Designing an antibody Fv against PTS sugar transporter subunit IIA

The target is PTS sugar transporter subunit IIA from Eubacteriaceae, possibly a single domain of it: MDEKIEEVFHDVLLLSDIKTKEEVIKKMSDYLLDKGYITDEYYLATIERETIFPTGLPTKPIGTAIPHSEAENVVKPAVILAVLNNTVKFSDMSNRENEIDVGIVFLMALKGENNQINYLRNIADFCKEEENVLKIYNSKCKKEAMVIFSEEILMQST

The starting Fv, with heavy (H:) and light (L:) chains each numbered sequentially, is: VH: EVQLVQSGAEVKKPGESLKISCKGSGYDFTKHSIGWVRQMPGKGLEWMGIIYRLDSDTRYSPSFQGQVTISADKSISTAYLQWSSLKASDTAMYYCARVEQVGKYVSLGIWGQGTMVTVSS VL: DIQMTQSPSTLSASVGDRVTITCRASQSISKQLAWYQQRPGKAPKLLIYKASSLESGVPSRFSGSGSGTEFTLTISSLQPDDFATYYCQHLDVPEGTGTFGQGTKVEIK

Modelled complex:
């Protein structure tokens, strides 16, 4: 068995006028689907999972969320970051009755549970520092956000 | 009926520009990426590149990067392959093909009839 | 890029023969492998996707097998319409690559 470590695709989307968590997940999913990273069932699977196991984190000064779904809907691994110019409501991971104002969303399309856990842990650890969340949220362009994403979050995930 | 219909055969001289077309019908053009394939006379199939279904981003095989331009006009369900300056070595049959996806798996399920391009002095 | 190597380059066969064509990938591609038929003067036609799934309308005498790096296309009983050139392909939409094998020409004996 000749197993190679697949390179994970990373990108950043700057989104505006997003009204719901469903809309942000849809736009992020459509981006990945367009480029062939996921199947057409990925979006609904991710929404369904988000309802049952919410991923909102009450980070400061703005909340974050890390929606994802099962490996069966992933063609090639990708993790993308959306920075919103506004906030949308996600349910709190630790208490689904609480809603969080989220401005930073990571969509994870990964094939292995260990890989998902490692990314989830690294993103959460990075985002618990207010300074780090502020760096991402205040990014002025895709290039700036991508540098933060690649150098400060992804280096820990590999 | 799902079809890709390509523009007609072209006879050109070296240095001339050319844009050939591939029109999709019978389906939602924005639901499928389009790939381009070259076949030189008497030779096998060569992958040239792809244009993605929604954002019209493109990716090229390394040997075609910078040599051709792939584009689309979604309002008329048409993909294009274009040269700014043809060479005699561009003489070939050119196919467009629609990318199919079933679950995680992809293939080229619908092919255009081909456009023969002949470049000679 | 992943390289696809087909063998044989040419084979001669008679109507009714069992024909086997092989395709080898330079690294594992799981089951992401398609087979195409090209009759002289015609556009290619998809026969098999996902290594072994028969495309709609393709006769059941065609079959595919394999996973990882080794794949075969089999024609169980060759028919007159099957004298053609056959290509394997690995298509990778995220990378934008779609490498074909060199082709196998099946000729009448």
């Amino acid at each position: 068995m000749d197993e190679k470590i697949e390179e994970v695709f990373h990108d950043v989307l700057l989104l505006s006028d997003i009204k719901t968590k469903e809309e942000v997940i849809k736009k992020m999913s459509d981006y990945l689907l367009d480029k062939g990273y996921i199947t057409d069932e990925y979006y609904l699977a991710t929404i369904e999972r988000e309802t049952i196991f919410p991923t909102g984190l009450p980070t400061k000064p703005i909340g974050t969320a890390i929606p994802h779904s099962e490996a069966e809907n992933v063609v090639k691994p990708a993790v993308i970051l959306a920075v919103l110019n506004n906030t949308v409501k996600f349910s709190d991971m630790s208490n689904r009755e609480n809603e969080i104002d989220v401005g930073i969303v990571f969509l994870m399309a990964l094939k292995g549970e260990n890989n998902q856990i490692n990314y989830l842990r690294n993103i959460a650890d990075f985002c618990k520092e207010e300074e780090n969340v502020l760096k991402i949220y205040n990014s002025k362009c895709k290039k700036e956000a991508m540098v933060i994403f690649s150098e400060e979050i992804l280096m820990q995930s590999t | 009926e799902v079809q890709l219909v390509q523009s007609g055969a072209e006879v050109k001289k070296p240095g001339e520009s050319l844009k050939i077309s591939c029109k999709g019908s019978g389906y939602d053009f924005t639901k499928h990426s389009i790939g381009w394939v070259r076949q030189m006379p008497g030779k096998g199939l060569e992958w040239m590149g792809i244009i993605y279904r929604l954002d019209s981003d493109t990716r090229y095989s390394p040997s075609f990067q910078g040599q051709v331009t792939i584009s689309a006009d979604k309002s008329i369900s048409t993909a294009y392959l274009q040269w700014s300056s043809l060479k005699a070595s561009d003489t070939a049959m050119y196919y467009c093909a629609r990318v199919e996806q079933v679950g995680k798996y992809v293939s080229l399920g619908i092919w255009g009839q081909g456009t023969m391009v002949t470049v000679s002095s | 890029d992943i390289q696809m190597t087909q063998s044989p380059s040419t084979l001669s066969a008679s109507v009714g023969d069992r024909v086997t064509i092989t395709c080898r990938a330079s690294q594992s591609i799981s089951k992401q492998l398609a087979w195409y038929q090209q009759r002289p003067g015609k556009a290619p036609k998809l026969l098999i996707y996902k290594a072994s799934s028969l495309e709609s309308g393709v006769p059941s005498r065609f079959s595919g097998s394999g996973s990882g790096t080794e794949f075969t296309l089999t024609i169980s009983s060759l028919q007159p319409d099957d004298f053609a050139t056959y290509y394997c392909q690995h298509l990778d939409v995220p990378e934008g690559t779609g490498t074909f094998g060199q082709g196998t020409k099946v000729e009448i004996k």

All structures and effects on binding described here are computed estimates, and none has been tested by experiment.

1. What happens when H:R53L replaces an arginine in CDR-H2 with leucine? Prediction: the substitution is expected to help. The arginine rests against L33 and D34 in a target helix and makes a backbone hydrogen bond to D34, whereas the leucine only grazes D34. Meanwhile, neighboring H:L54 gains contact with target D30, and H:K104 comes near the like-charged target K111. The benefit may come from CDR-H2 settling better along the helix, since the new side chain itself touches so little. H:R53L is carried forward.

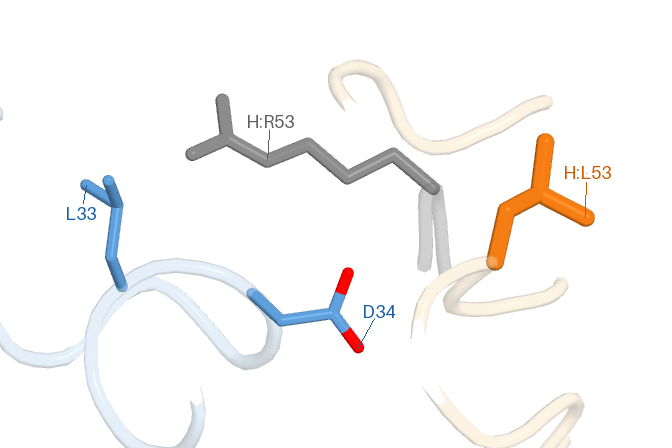
H:R53L beside target L33 and D34, with the old side chain in gray, the new one in orange and target residues in blue. The close-ups each come from a single predicted structure, whose polar contacts are dashed; the text counts only contacts that most of the models share.

2. How does the design respond to H:Y52T, which puts a small hydroxyl-bearing residue in place of a CDR-H2 tyrosine? Prediction: affinity is much lower than for the best design so far. The tyrosine lies against both D34 and K35 of the target. Threonine still touches D34 and forms a hydrogen bond to it, but no longer reaches K35. An aromatic ring can cover the hydrocarbon part of a lysine side chain, and the new hydrogen bond apparently cannot make up for losing that broad surface. The tyrosine stays.

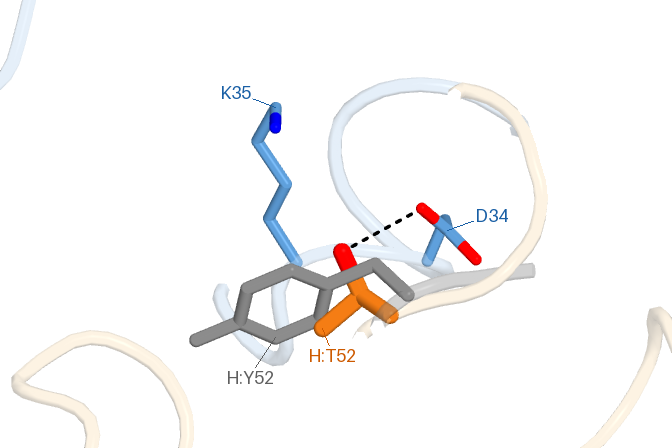
H:Y52T with target D34 and K35.

3. What comes of H:L54V, a change to a shorter hydrophobic side chain in CDR-H2? Prediction: the effect is negative. Leucine contacts target D30 and D34 and makes a backbone hydrogen bond to D34. Valine touches Y31, D34 and K35 instead, giving up D30 and the hydrogen bond.

The changes spread further. H:K31 gains a salt bridge to target D30, while H:D55 meets target Y31 and moves away from the like charge of D34. However, H:Y52 loses target D34 and H:K104 loses target E72. Valine, which branches close to the backbone, seems to seat the loop less well, and leucine is kept.

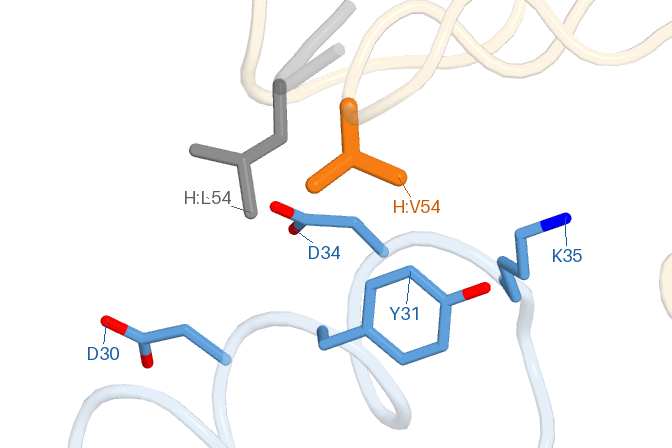
H:L54V with target D30, Y31, D34 and K35.

4. And what of H:L54Q, which puts a polar side chain at the same position? Prediction: the substitution is strongly damaging. Glutamine keeps the contacts with target D30 and D34, including the backbone hydrogen bond. H:K31 gains a salt bridge to D30 but also approaches the like-charged target K26, and H:S33 forms a hydrogen bond to the backbone of D34. These contacts do not readily explain so large a loss. One possibility is that partly burying an amide costs more in lost hydration than burying leucine does. The variant is set aside.

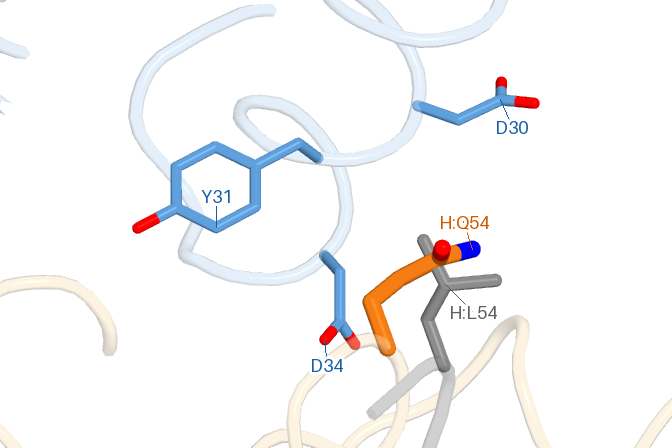
H:L54Q with target D30, Y31 and D34.

5. Where does H:L54A, which trims this side chain to a methyl group, leave the design? Prediction: affinity is far lower. Alanine retains the contact and backbone hydrogen bond with target D34 but cannot reach D30. As with glutamine, H:S33 bonds to the D34 backbone and H:K31 nears target K26. Together, the variants suggest that this position needs both the reach and the nonpolar character of leucine, even beside acidic residues. The best design so far keeps H:L54.

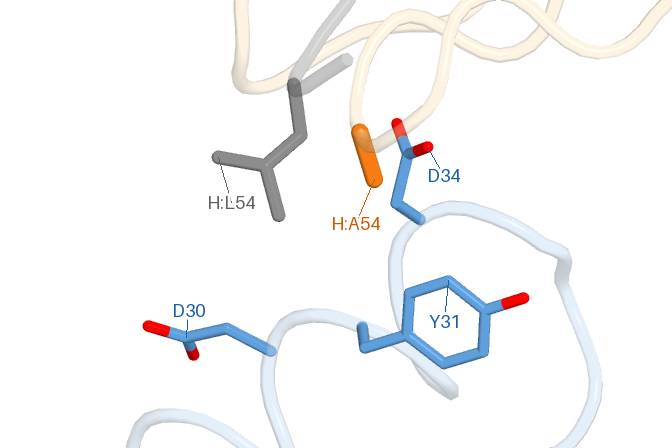
H:L54A with target D30, Y31 and D34.

6. What is the effect of H:E100D, which shortens an acidic side chain in CDR-H3? Prediction: the substitution is tolerated, with essentially no change. Neither glutamate nor aspartate makes a lasting contact with the target. The charge is preserved and the difference lies away from the binding surface, which probably explains the indifference. With nothing gained, the glutamate remains.

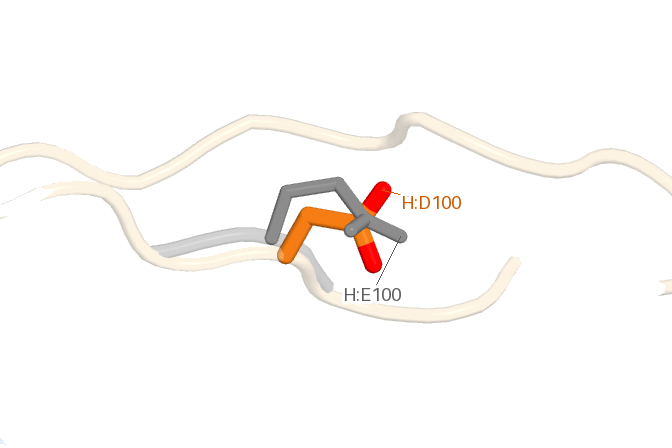
H:E100D, with no target residue close enough to be drawn.

7. How does L:P94Y fare, exchanging a CDR-L3 proline for a large aromatic residue? Prediction: the effect is strongly negative. Proline nestles against the target loop residues G36, Y37 and K76. Tyrosine keeps Y37 and K76 but loses G36, and the Fv shifts on the target. L:V93 also loses target G36, L:E95 loses its salt bridge to target K76, and H:K104 leaves target E72. Proline is compact and restricts its own backbone, so it plausibly holds CDR-L3 in a shape that suits this site. It is retained.

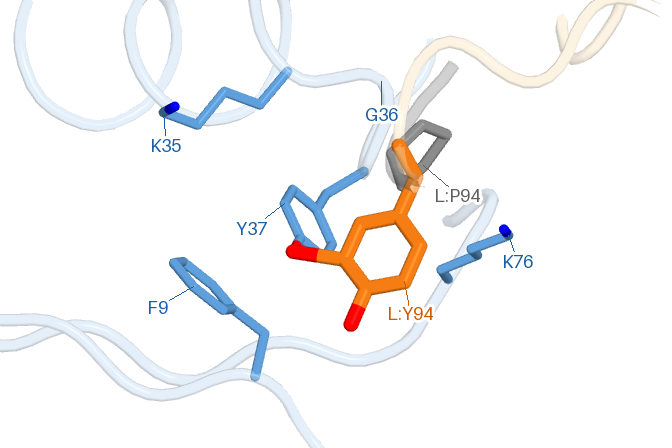
L:P94Y with target F9, K35, G36, Y37 and K76.

8. What follows from H:V102K, which adds a positive charge to CDR-H3? Prediction: the effect is about neutral. Neither valine nor lysine engages the target consistently. H:K104 no longer sits near the like-charged target K111, but that brings no evident benefit. A flexible, charged side chain can probably remain in the solvent here. The substitution is not carried forward.

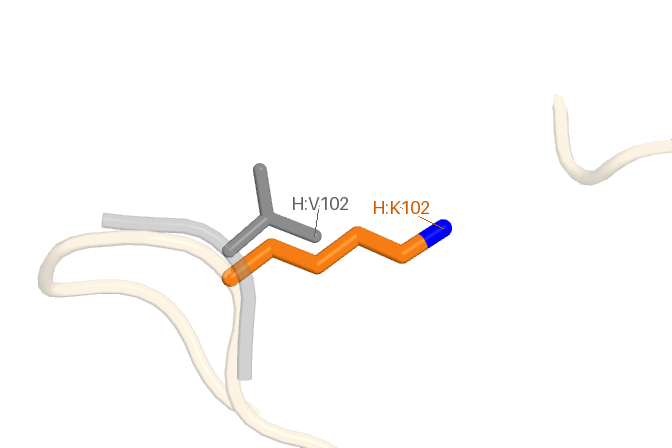
H:V102K, with no target residue close enough to be drawn.

9. What does L:D92Q do by replacing a CDR-L3 acid with a neutral amide? Prediction: it is expected to hurt badly. The aspartate forms a salt bridge with target K76. With glutamine, the modeled complex has no reliable binding arrangement, so its contacts cannot be described. Glutamine can form hydrogen bonds but cannot balance the charge of a lysine, which suggests that this charge pair helps anchor the light chain. The aspartate stays.

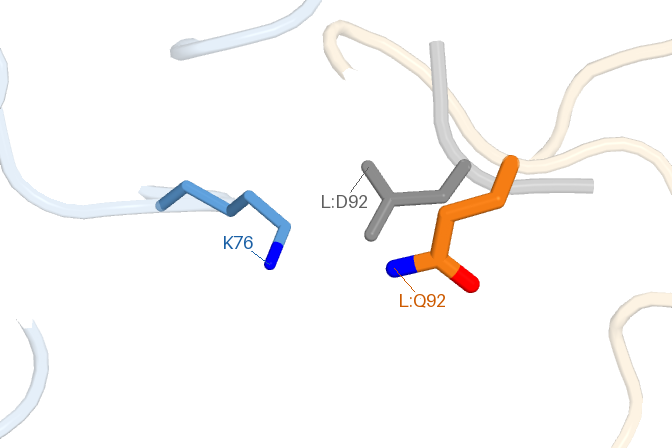
L:D92Q with target K76.

10. What about L:V93Y, which enlarges the next residue of CDR-L3? Prediction: the substitution is severely damaging. Valine sits against target G36, while the tyrosine variant cannot be placed on the target with confidence. Glycine has no side chain and lets a partner come close to the backbone, so there may be too little room here for a tyrosine ring. Without a dependable structure, that explanation is tentative. The valine is kept.

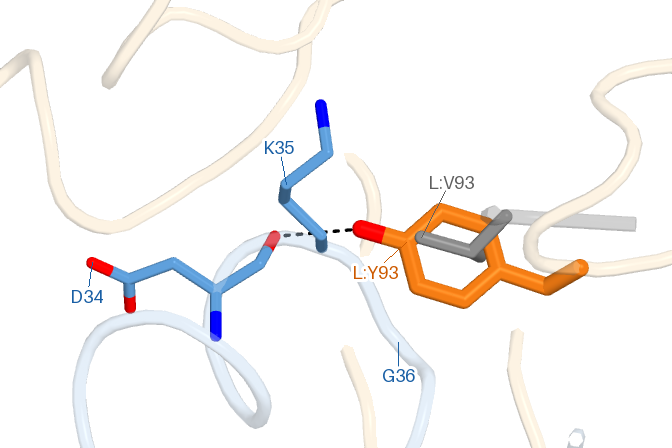
L:V93Y with target D34, K35 and G36.

11. How does H:V106F play out, bringing an aromatic ring into CDR-H3? Prediction: the substitution is advantageous. Valine has no persistent contact with the target, but phenylalanine reaches G36 and V75. The ring can lie over the exposed glycine backbone and meet the nonpolar valine side chain, probably filling space that was unused. Compare this with L:V93Y, where the smaller residue already touches G36: the value of extra bulk seems to depend on whether there is a gap to fill. H:V106F joins H:R53L in the best design so far.

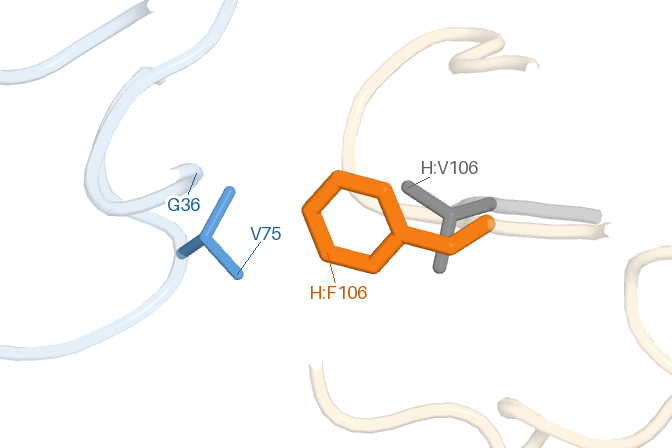
H:V106F with target G36 and V75.

12. What does H:L54A do now that H:F106 is present? Prediction: affinity is lower than for the best design so far. Alanine still touches target D34 but loses both the D30 contact and the backbone hydrogen bond. H:Y52 also loses target D34, and L:V93 loses target G36. The penalty is milder than before, but the added ring in CDR-H3 does not appear to replace what leucine supplies at the helix. H:L54 remains.

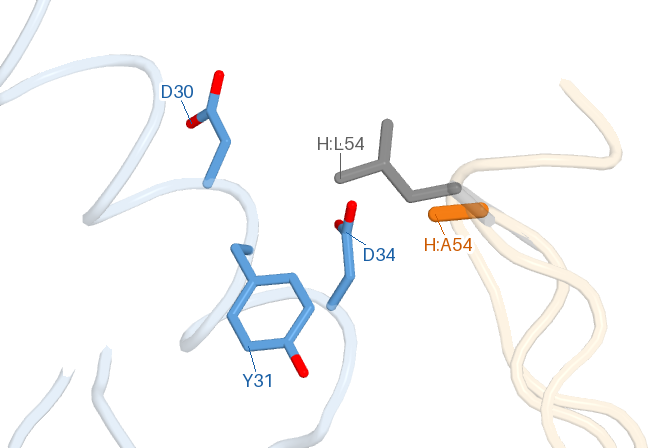
H:L54A in the design carrying H:F106, with target D30, Y31 and D34.

13. How does the complex take L:P94M, which puts a flexible hydrophobic side chain in CDR-L3? Prediction: the effect is heavily negative. Methionine keeps the proline's contacts with target G36, Y37 and K76 and adds V75. Yet L:V93 loses target G36 and H:K104 loses target E72, just as with tyrosine. Both replacements are larger than proline and lack its backbone constraint, and either difference could unsettle the fit. Touching more of the target does not by itself improve a design, and the proline stays.

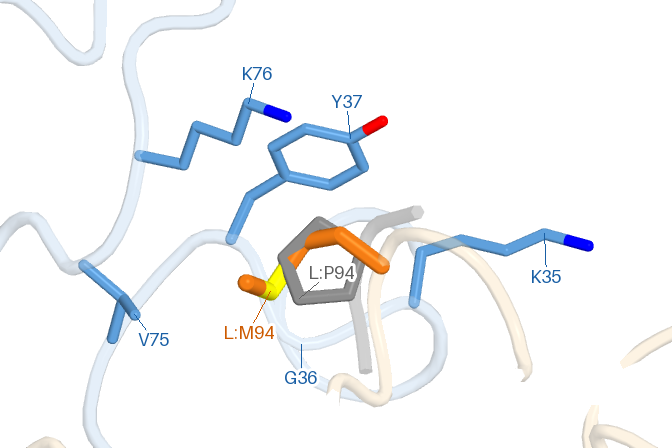
L:P94M with target K35, G36, Y37, V75 and K76.

14. What results from H:F106N, which exchanges the CDR-H3 ring for a small polar amide? Prediction: it is expected to hurt. The contacts with target G36 and V75 disappear, and asparagine finds no stable partner on the target. Valine and asparagine both fail to engage this patch, which supports the inference that phenylalanine helps through its reach and nonpolar surface. The phenylalanine is retained.

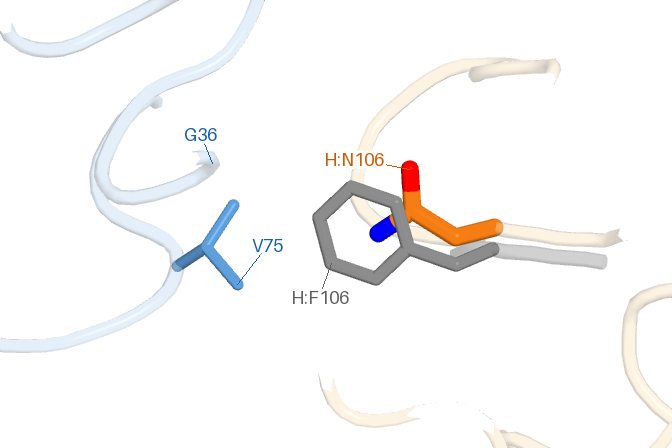
H:F106N with target G36 and V75.

The best design overall is H:R53L+H:V106F. Its predicted affinity is much higher than that of the starting Fv, and its interface is modeled with confidence. Its sequence is: VH: EVQLVQSGAEVKKPGESLKISCKGSGYDFTKHSIGWVRQMPGKGLEWMGIIYLLDSDTRYSPSFQGQVTISADKSISTAYLQWSSLKASDTAMYYCARVEQVGKYFSLGIWGQGTMVTVSS VL: DIQMTQSPSTLSASVGDRVTITCRASQSISKQLAWYQQRPGKAPKLLIYKASSLESGVPSRFSGSGSGTEFTLTISSLQPDDFATYYCQHLDVPEGTGTFGQGTKVEIK

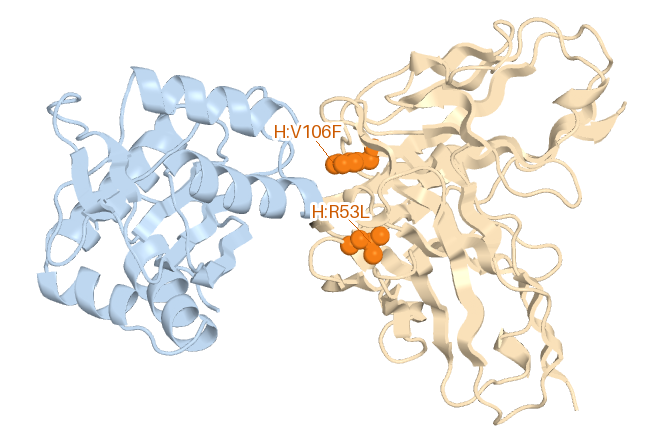
The whole final complex, with the target in pale blue, the binder in pale orange and the side chains that differ from the start as orange spheres.

What does this target want from a binder? Along its helix at D30, D34 and K35, the predictions favor an aromatic side chain at H:52, leucine over arginine at H:53, and leucine over shorter or polar residues at H:54. H:D55 and H:D57 form salt bridges to target K35, while H:Q101 and H:K104 bond to the backbones of target I38 and V74, although none of these binder positions is tested by substitution.

At the target loops carrying G36, Y37, V75 and K76, the predictions favor a large hydrophobic ring at H:106, a compact valine at L:93 and proline at L:94. Target K76 calls for an acid at L:92, with L:E95 supplying another salt bridge. The substitutions tried at H:100 and H:102 make little predicted difference. The changes to avoid are shrinking H:Y52, H:L54 or H:F106, making H:54 polar, removing the charge at L:92, and adding bulk at L:93 or L:94.